A tryptophan in a surface loop was the most distinctive residue of our site, on a thioredoxin from Bacteroidota. Against this target, a script made substitutions in a 121-residue nanobody, and each variant was compared with the best design so far, the baseline. All structures and outcomes here came from a prediction model, so real binding may differ.

Target sequence: MSISKDKEDANVTKPEYLTLESFKEKVWNFEENPEEWVYKGETPCVIDFYADWCKPCKMVAPIMDEMAQKYDGKVKIYKIDTDKERELATIFRIRSIPSVLFVPSEGKPSMKTGALPKESYIQIIDNELLKNK

Starting nanobody: QVQLQESGGGLVQAGGSLRLSCAASGTLSLLDETGWYRQAPGKEREFVAAISLFFSTDYADSVKGRFTISRDNAKNTVYLQMNSLKPEDTAVYYCAVKKLRLGSSSDKAYWGQGTQVTVSS

Numbering runs sequentially along each chain, without an antibody scheme. Substitutions always refer to the binder, whose binding loops are CDR1, CDR2 and CDR3.

## Leu31Arg/Ser105Gly

We began with Leu31Arg in CDR1 and Ser105Gly in CDR3. Neither old residue had a known partner, because the starting design could not be placed reliably on the target. The variant ranked about the same. Its placement was still uncertain, and the start remained the baseline.

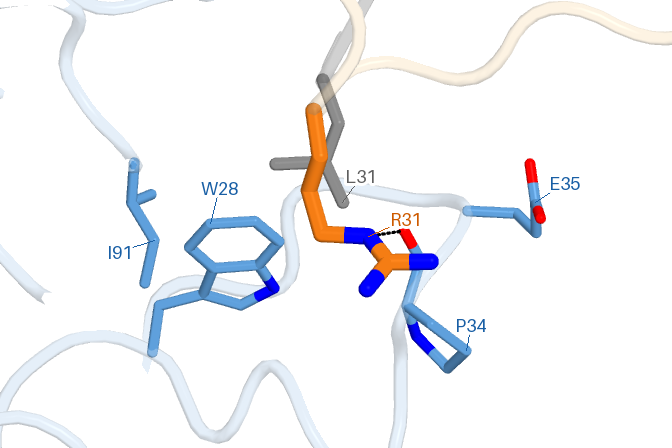
Leu31Arg near target Trp28, Pro34, Glu35 and Ile91, with the old side chain gray, the new one orange and target residues blue. Only one of the repeated predictions is pictured each time, with dashes for its possible hydrogen bonds; the text goes by what most predictions agree on, which may be fewer bonds.

## Leu31Arg/Phe54Gly

From the same unplaced start, Leu31Arg was paired with Phe54Gly in CDR2. This variant ranked far better and became the baseline. Arg31 lay against the target's Trp28, Phe30 and Ile91, with a backbone hydrogen bond to Arg93, while Gly54 grazed target Lys108. Since arginine had not sufficed before, removing the bulky ring may have let CDR2 settle, perhaps with help from Arg31.

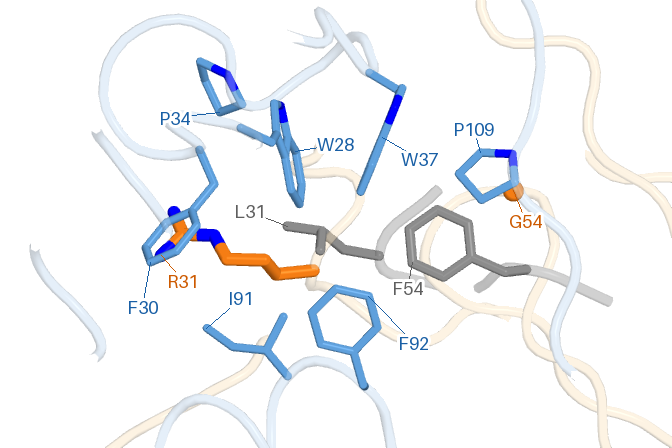
Leu31Arg/Phe54Gly with target Trp28, Phe30, Trp37 and Ile91.

## Ser105Gly/Asp107Glu

Next came Ser105Gly/Asp107Glu, at CDR3 positions with no lasting hold on the target. Predicted binding was worse, so the baseline stood. Glu107 formed a salt bridge with target Arg93, against which binder Glu33 now rested, and Gly105 brushed target Thr90. Binder Leu102 lost Thr90, but these contacts did not clearly explain the decline.

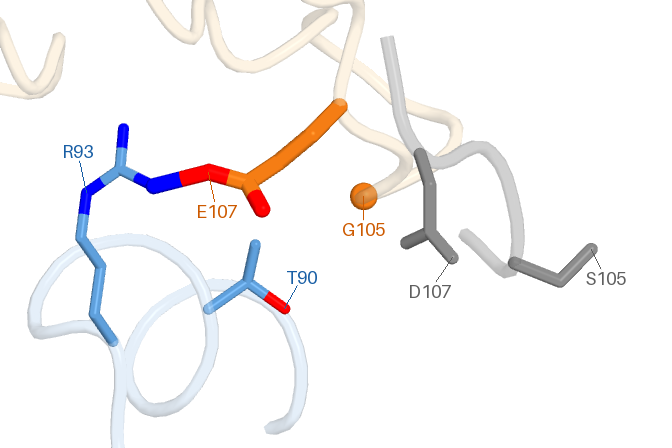
Ser105Gly/Asp107Glu near target Thr90 and Arg93, with the old binder laid onto the new pose.

## Phe55Ile/Asp58Leu

In CDR2, Phe55Ile replaced a ring resting on the target's Trp37, Leu101 and Pro109, and Asp58Leu replaced the salt-bridge partner of target Arg95. The variant ranked far worse and was dropped. No reliable pose remained. Losing the broad aromatic surface, the charge pair or both could have been responsible.

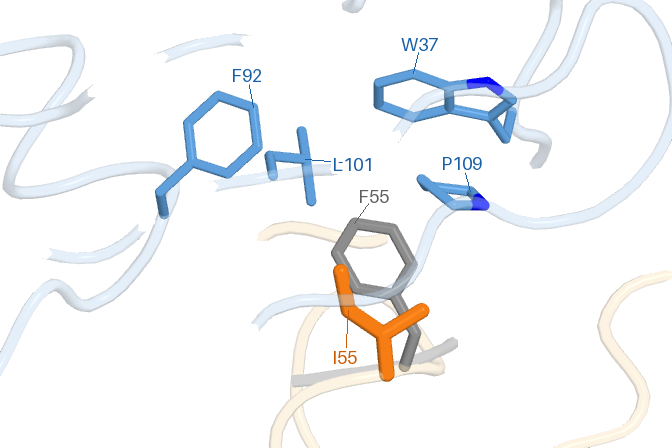
Phe55Ile beside target Trp37, Phe92, Leu101 and Pro109.

## Leu102Pro/Ser105Gly

Back in CDR3, Leu102Pro/Ser105Gly changed a leucine lying on the target's Glu87 and Thr90 and a serine with no regular partner. The pair was predicted to bind better and was carried forward. Pro102 only skimmed Glu87, but the backbones of binder Lys98, Gly103 and Gly105 hydrogen-bonded to target Arg93, Glu87 and Thr90, respectively. Binder Glu33 also met Arg93. A rigid proline near a flexible glycine may have shaped the loop to follow the target's helix.

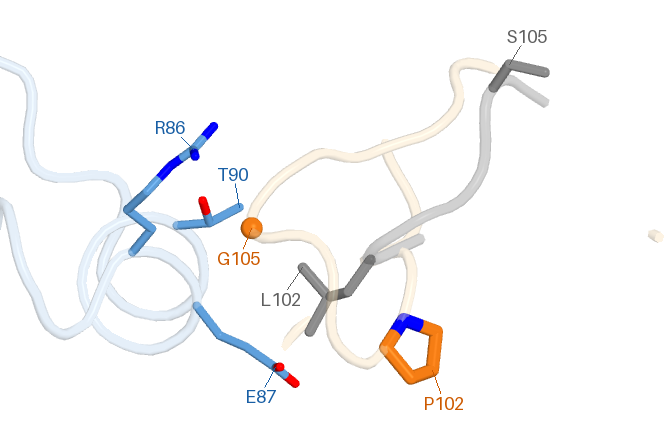
Leu102Pro/Ser105Gly by target Arg86, Glu87 and Thr90.

## Thr34Pro/Ser52Ala/Asp107Glu

Thr34Pro/Ser52Ala/Asp107Glu involved all three loops. Thr34 had no steady partner, Ser52 grazed target Arg93, and Asp107 by now formed a salt bridge with it. The trio ranked better, giving a new baseline. Binder Pro34 still had no partner, Ala52 pressed against Arg93, and the longer Glu107 kept the bridge while reaching target Thr90. Binder Glu33 also bridged to Arg93, and framework Asn73 hydrogen-bonded to target Glu35's backbone. Enclosing the arginine probably helped, though no single substitution could be credited.

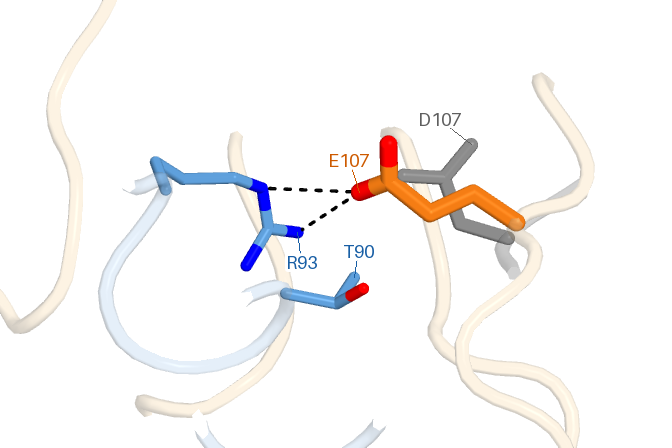
Asp107Glu with target Thr90 and Arg93.

## Leu30Trp/Asp32Ser

We turned to CDR1 with Leu30Trp/Asp32Ser. Leu30 nestled among the target's Trp28, Glu35, Glu36 and Trp37, bonding backbone to backbone with its Pro34; Asp32 just reached target Arg93. The variant ranked far worse and was discarded. Trp30 kept the backbone bond but moved onto the target's Phe30, Pro34 and Ile91, while Ser32 still grazed Arg93. The pose shifted, and binder Arg31 lost target Trp28 and Phe30. Tryptophan was probably too large for leucine's niche.

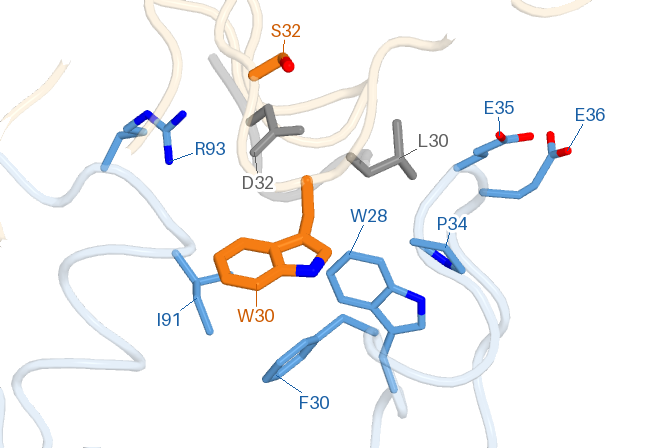
Leu30Trp/Asp32Ser among target Trp28, Phe30, Pro34, Ile91 and Arg93.

## Thr27Leu/Leu100Arg

Thr27Leu altered a CDR1 contact with target Glu35, and Leu100Arg a CDR3 contact with the target's Glu87, Thr90 and Ile91. Predicted binding was far worse, leaving the baseline in place. Leu27 still met Glu35, but Arg100 retained only Thr90, and the backbone bonds from binder Lys98, Gly103 and Gly105 vanished. A charged side chain may have sat poorly on this partly nonpolar helix face, unsettling the loop.

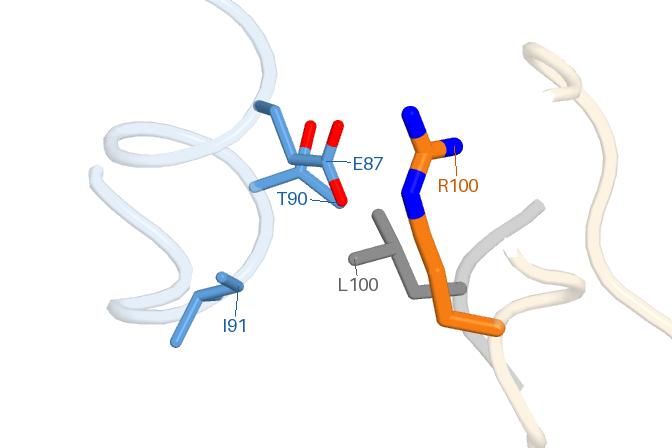
Leu100Arg at target Glu87, Thr90 and Ile91.

## Leu53Ile/Gly103Asn/Ser104Lys

Leu53Ile/Gly103Asn/Ser104Lys followed. Leu53 in CDR2 lay on the target's Trp28 and Phe92; in CDR3, Gly103 bonded through its backbone to target Glu87, which Ser104 brushed. This combination ranked far worse and was set aside. With no dependable pose, the cause was unclear, though larger side chains could have disturbed the CDR3 turn.

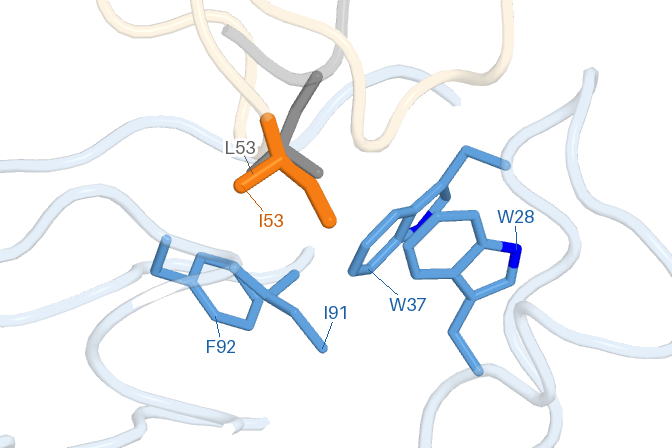
Leu53Ile near target Trp28, Trp37, Ile91 and Phe92.

## Arg31Tyr/Leu100Tyr

Arg31Tyr/Leu100Tyr put rings where Arg31 covered the target's Trp28, Phe30 and Ile91, and Leu100 its Glu87, Thr90 and Ile91. The ranking hardly moved, and the baseline stayed. Tyr31 traded Trp28 for target Pro34, while Tyr100 kept all of leucine's partners and hydrogen-bonded to Glu87. Binder Ser29 and Asn73 lost their hydrogen bonds, and Glu33 its bridge to target Arg93, so gains and losses perhaps cancelled.

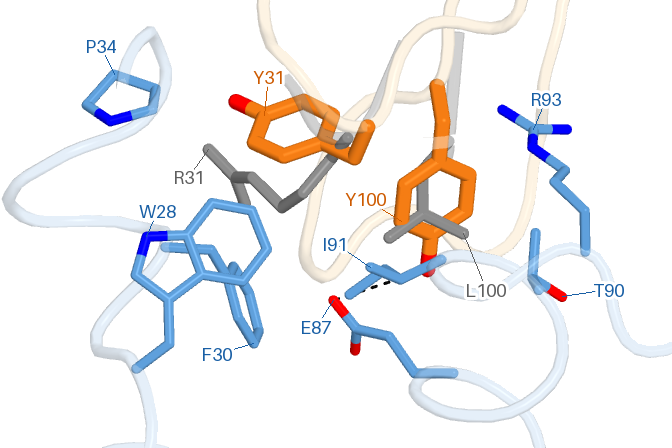
Arg31Tyr/Leu100Tyr with target Trp28, Phe30, Glu87, Thr90 and Ile91.

## Leu53Ile/Gly105Val

Leu53Ile returned, now with Gly105Val. Leu53 touched the target's Trp28 and Phe92, and Gly105's backbone bonded to its Thr90. The variant was predicted to bind worse and was not kept. Ile53 held the same partners, while Val105 exchanged the bond for contact with target Arg86. Binder Leu100 lost target Glu87, and Glu107 lost Thr90. Either a poorer fit of branched isoleucine or a loosened CDR3 could have been the cause.

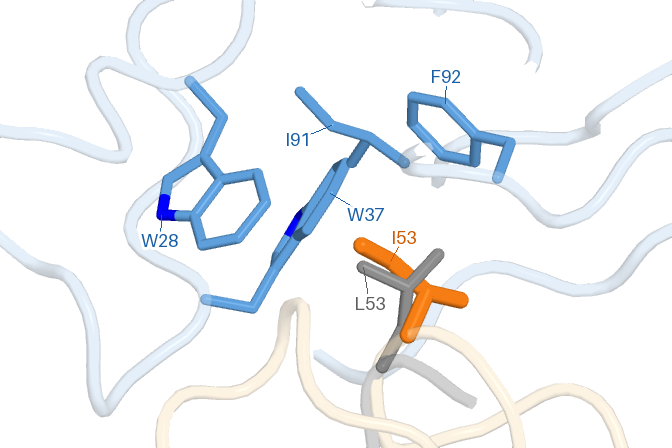
Leu53Ile against target Trp28 and Phe92.

## Thr27Asn/Ser29Val

In CDR1, Thr27Asn/Ser29Val replaced a threonine resting on target Glu35 and a serine that touched target Pro34 and hydrogen-bonded to its backbone. Predicted binding was essentially unchanged, as was the baseline. Asn27 only skimmed Glu35, and Val29 touched Pro34 without the bond, suggesting that these edge contacts mattered little.

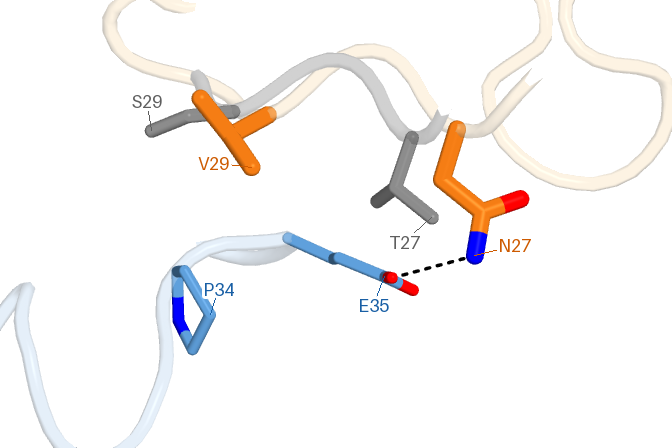
Thr27Asn/Ser29Val beside target Pro34 and Glu35.

## Leu30Ser/Arg31Ile

Leu30Ser/Arg31Ile changed the leucine between the target's Trp28 and Trp37 and the arginine on its Trp28, Phe30 and Ile91. The pair ranked worse and was passed over. Ile31 preserved arginine's contacts. Ser30 hydrogen-bonded to the target backbone at Pro34, Glu35 and Glu36, but of leucine's packing partners it kept only Trp28. The new bonds apparently did not repay the lost nonpolar bulk.

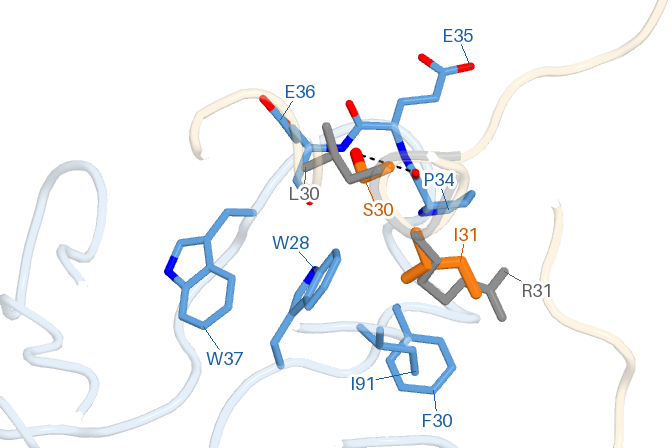
Leu30Ser/Arg31Ile among target Trp28, Phe30, Pro34, Trp37 and Ile91.

## Phe55Met/Asp58Asn/Pro102Asn

Before Phe55Met/Asp58Asn/Pro102Asn, Phe55 lay on the target's Leu101, Lys108 and Pro109, Asp58 bridged to its Arg95, and Pro102 grazed its Glu87. The variant ranked far worse and was abandoned. Met55 and Asn102 found no steady partners, and neutral Asn58 scarcely reached Arg95. Again, ring and charge had gone together, so either loss might have mattered, as might the proline's.

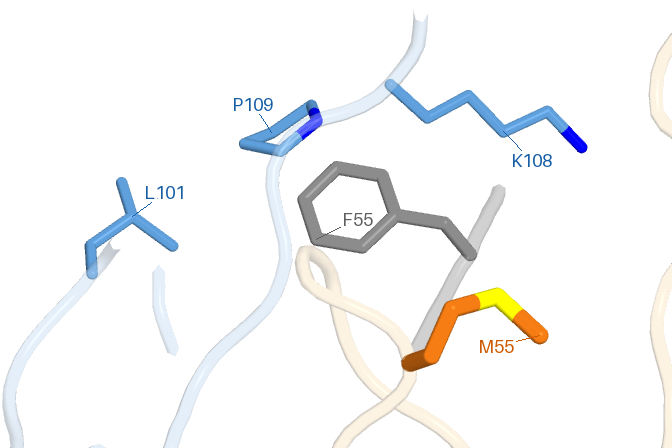
Phe55Met near target Leu101, Lys108 and Pro109.

## Glu33Tyr/Gly105Ile

Glu33Tyr replaced a CDR1 acid bridging to the target's Arg93 and Arg95, and Gly105Ile replaced the glycine bonded to its Thr90. This variant was predicted to bind better and became the baseline. Tyr33 lay against Arg93 and hydrogen-bonded to Arg95, Ile105 met target Arg86, and binder Phe55 regained target Trp37. Backbone bonds from binder positions 31, 98, 103 and 105 disappeared. Aromatic rings often pair well with arginine, and since Val105 had reached Arg86 in a worse variant, tyrosine was a plausible but unproven source of the gain.

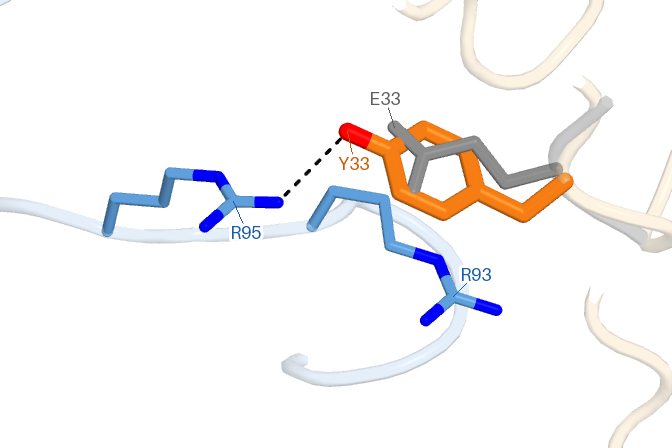
Glu33Tyr with target Arg93 and Arg95.

## Leu28Tyr/Asp58Trp/Gly103His

Leu28Tyr/Asp58Trp/Gly103His placed a ring in each loop. Leu28 and Gly103 had only brushed target Glu35 and Glu87, respectively, while Asp58 bridged to target Arg95. The variant ranked far worse, and the baseline held. It had no trustworthy pose, possibly because of crowding or the missing salt bridge.

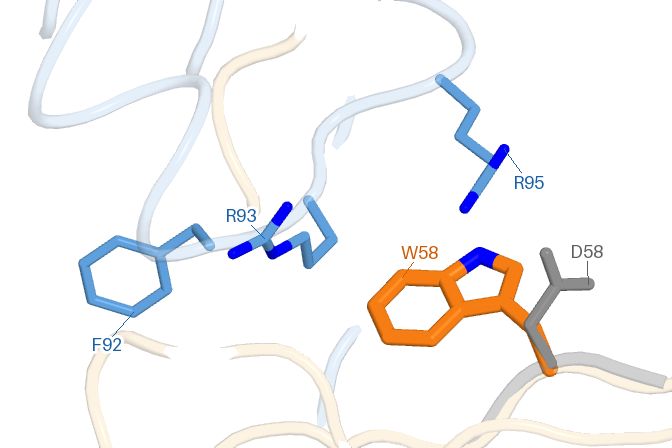
Asp58Trp near target Phe92, Arg93 and Arg95, with the variant laid onto the earlier design's pose.

## What the predictions favored

The best design was the Glu33Tyr/Gly105Ile variant, which ranked far better than the start and had a confidently predicted interface. Relative to the start, it carried Leu31Arg/Glu33Tyr/Thr34Pro/Ser52Ala/Phe54Gly/Leu102Pro/Ser105Ile/Asp107Glu.

Final sequence: QVQLQESGGGLVQAGGSLRLSCAASGTLSLRDYPGWYRQAPGKEREFVAAIALGFSTDYADSVKGRFTISRDNAKNTVYLQMNSLKPEDTAVYYCAVKKLRPGSISEKAYWGQGTQVTVSS

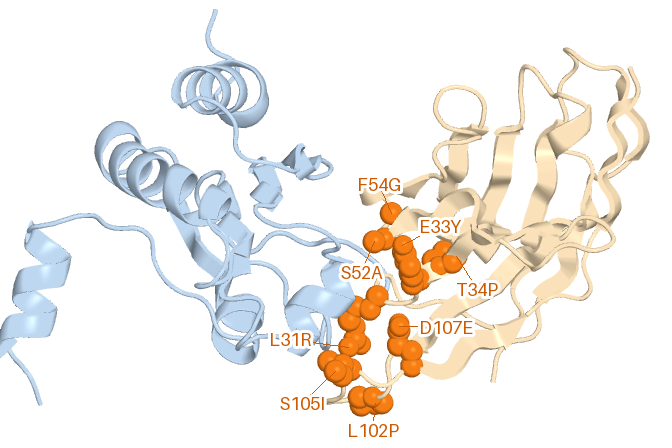
The final complex, with the target pale blue, the binder pale orange and side chains differing from the start as orange spheres.

The predictions favored covering the target's nonpolar patch around Trp28, Trp37, Ile91 and Phe92. That meant leucines at binder positions 30 and 53, phenylalanine at 55, and room left by glycine at 54. Position 31 seemed to need packing surface more than charge.

Around the target's Arg93 and Arg95, they favored acids at binder positions 58 and 107, tyrosine at 33 and alanine at 52. The target's helix at Glu87 and Thr90 accepted leucine or tyrosine at binder position 100, with proline at 102 and glycine at 103 nearby.

Because substitutions came in groups, the warnings were also inferences. The predictions argued against much larger or smaller residues at binder position 30, arginine at 100, replacing Gly103, and giving up Phe55 and Asp58 together. Extra hydrogen bonds were no dependable substitute for well-fitted packing.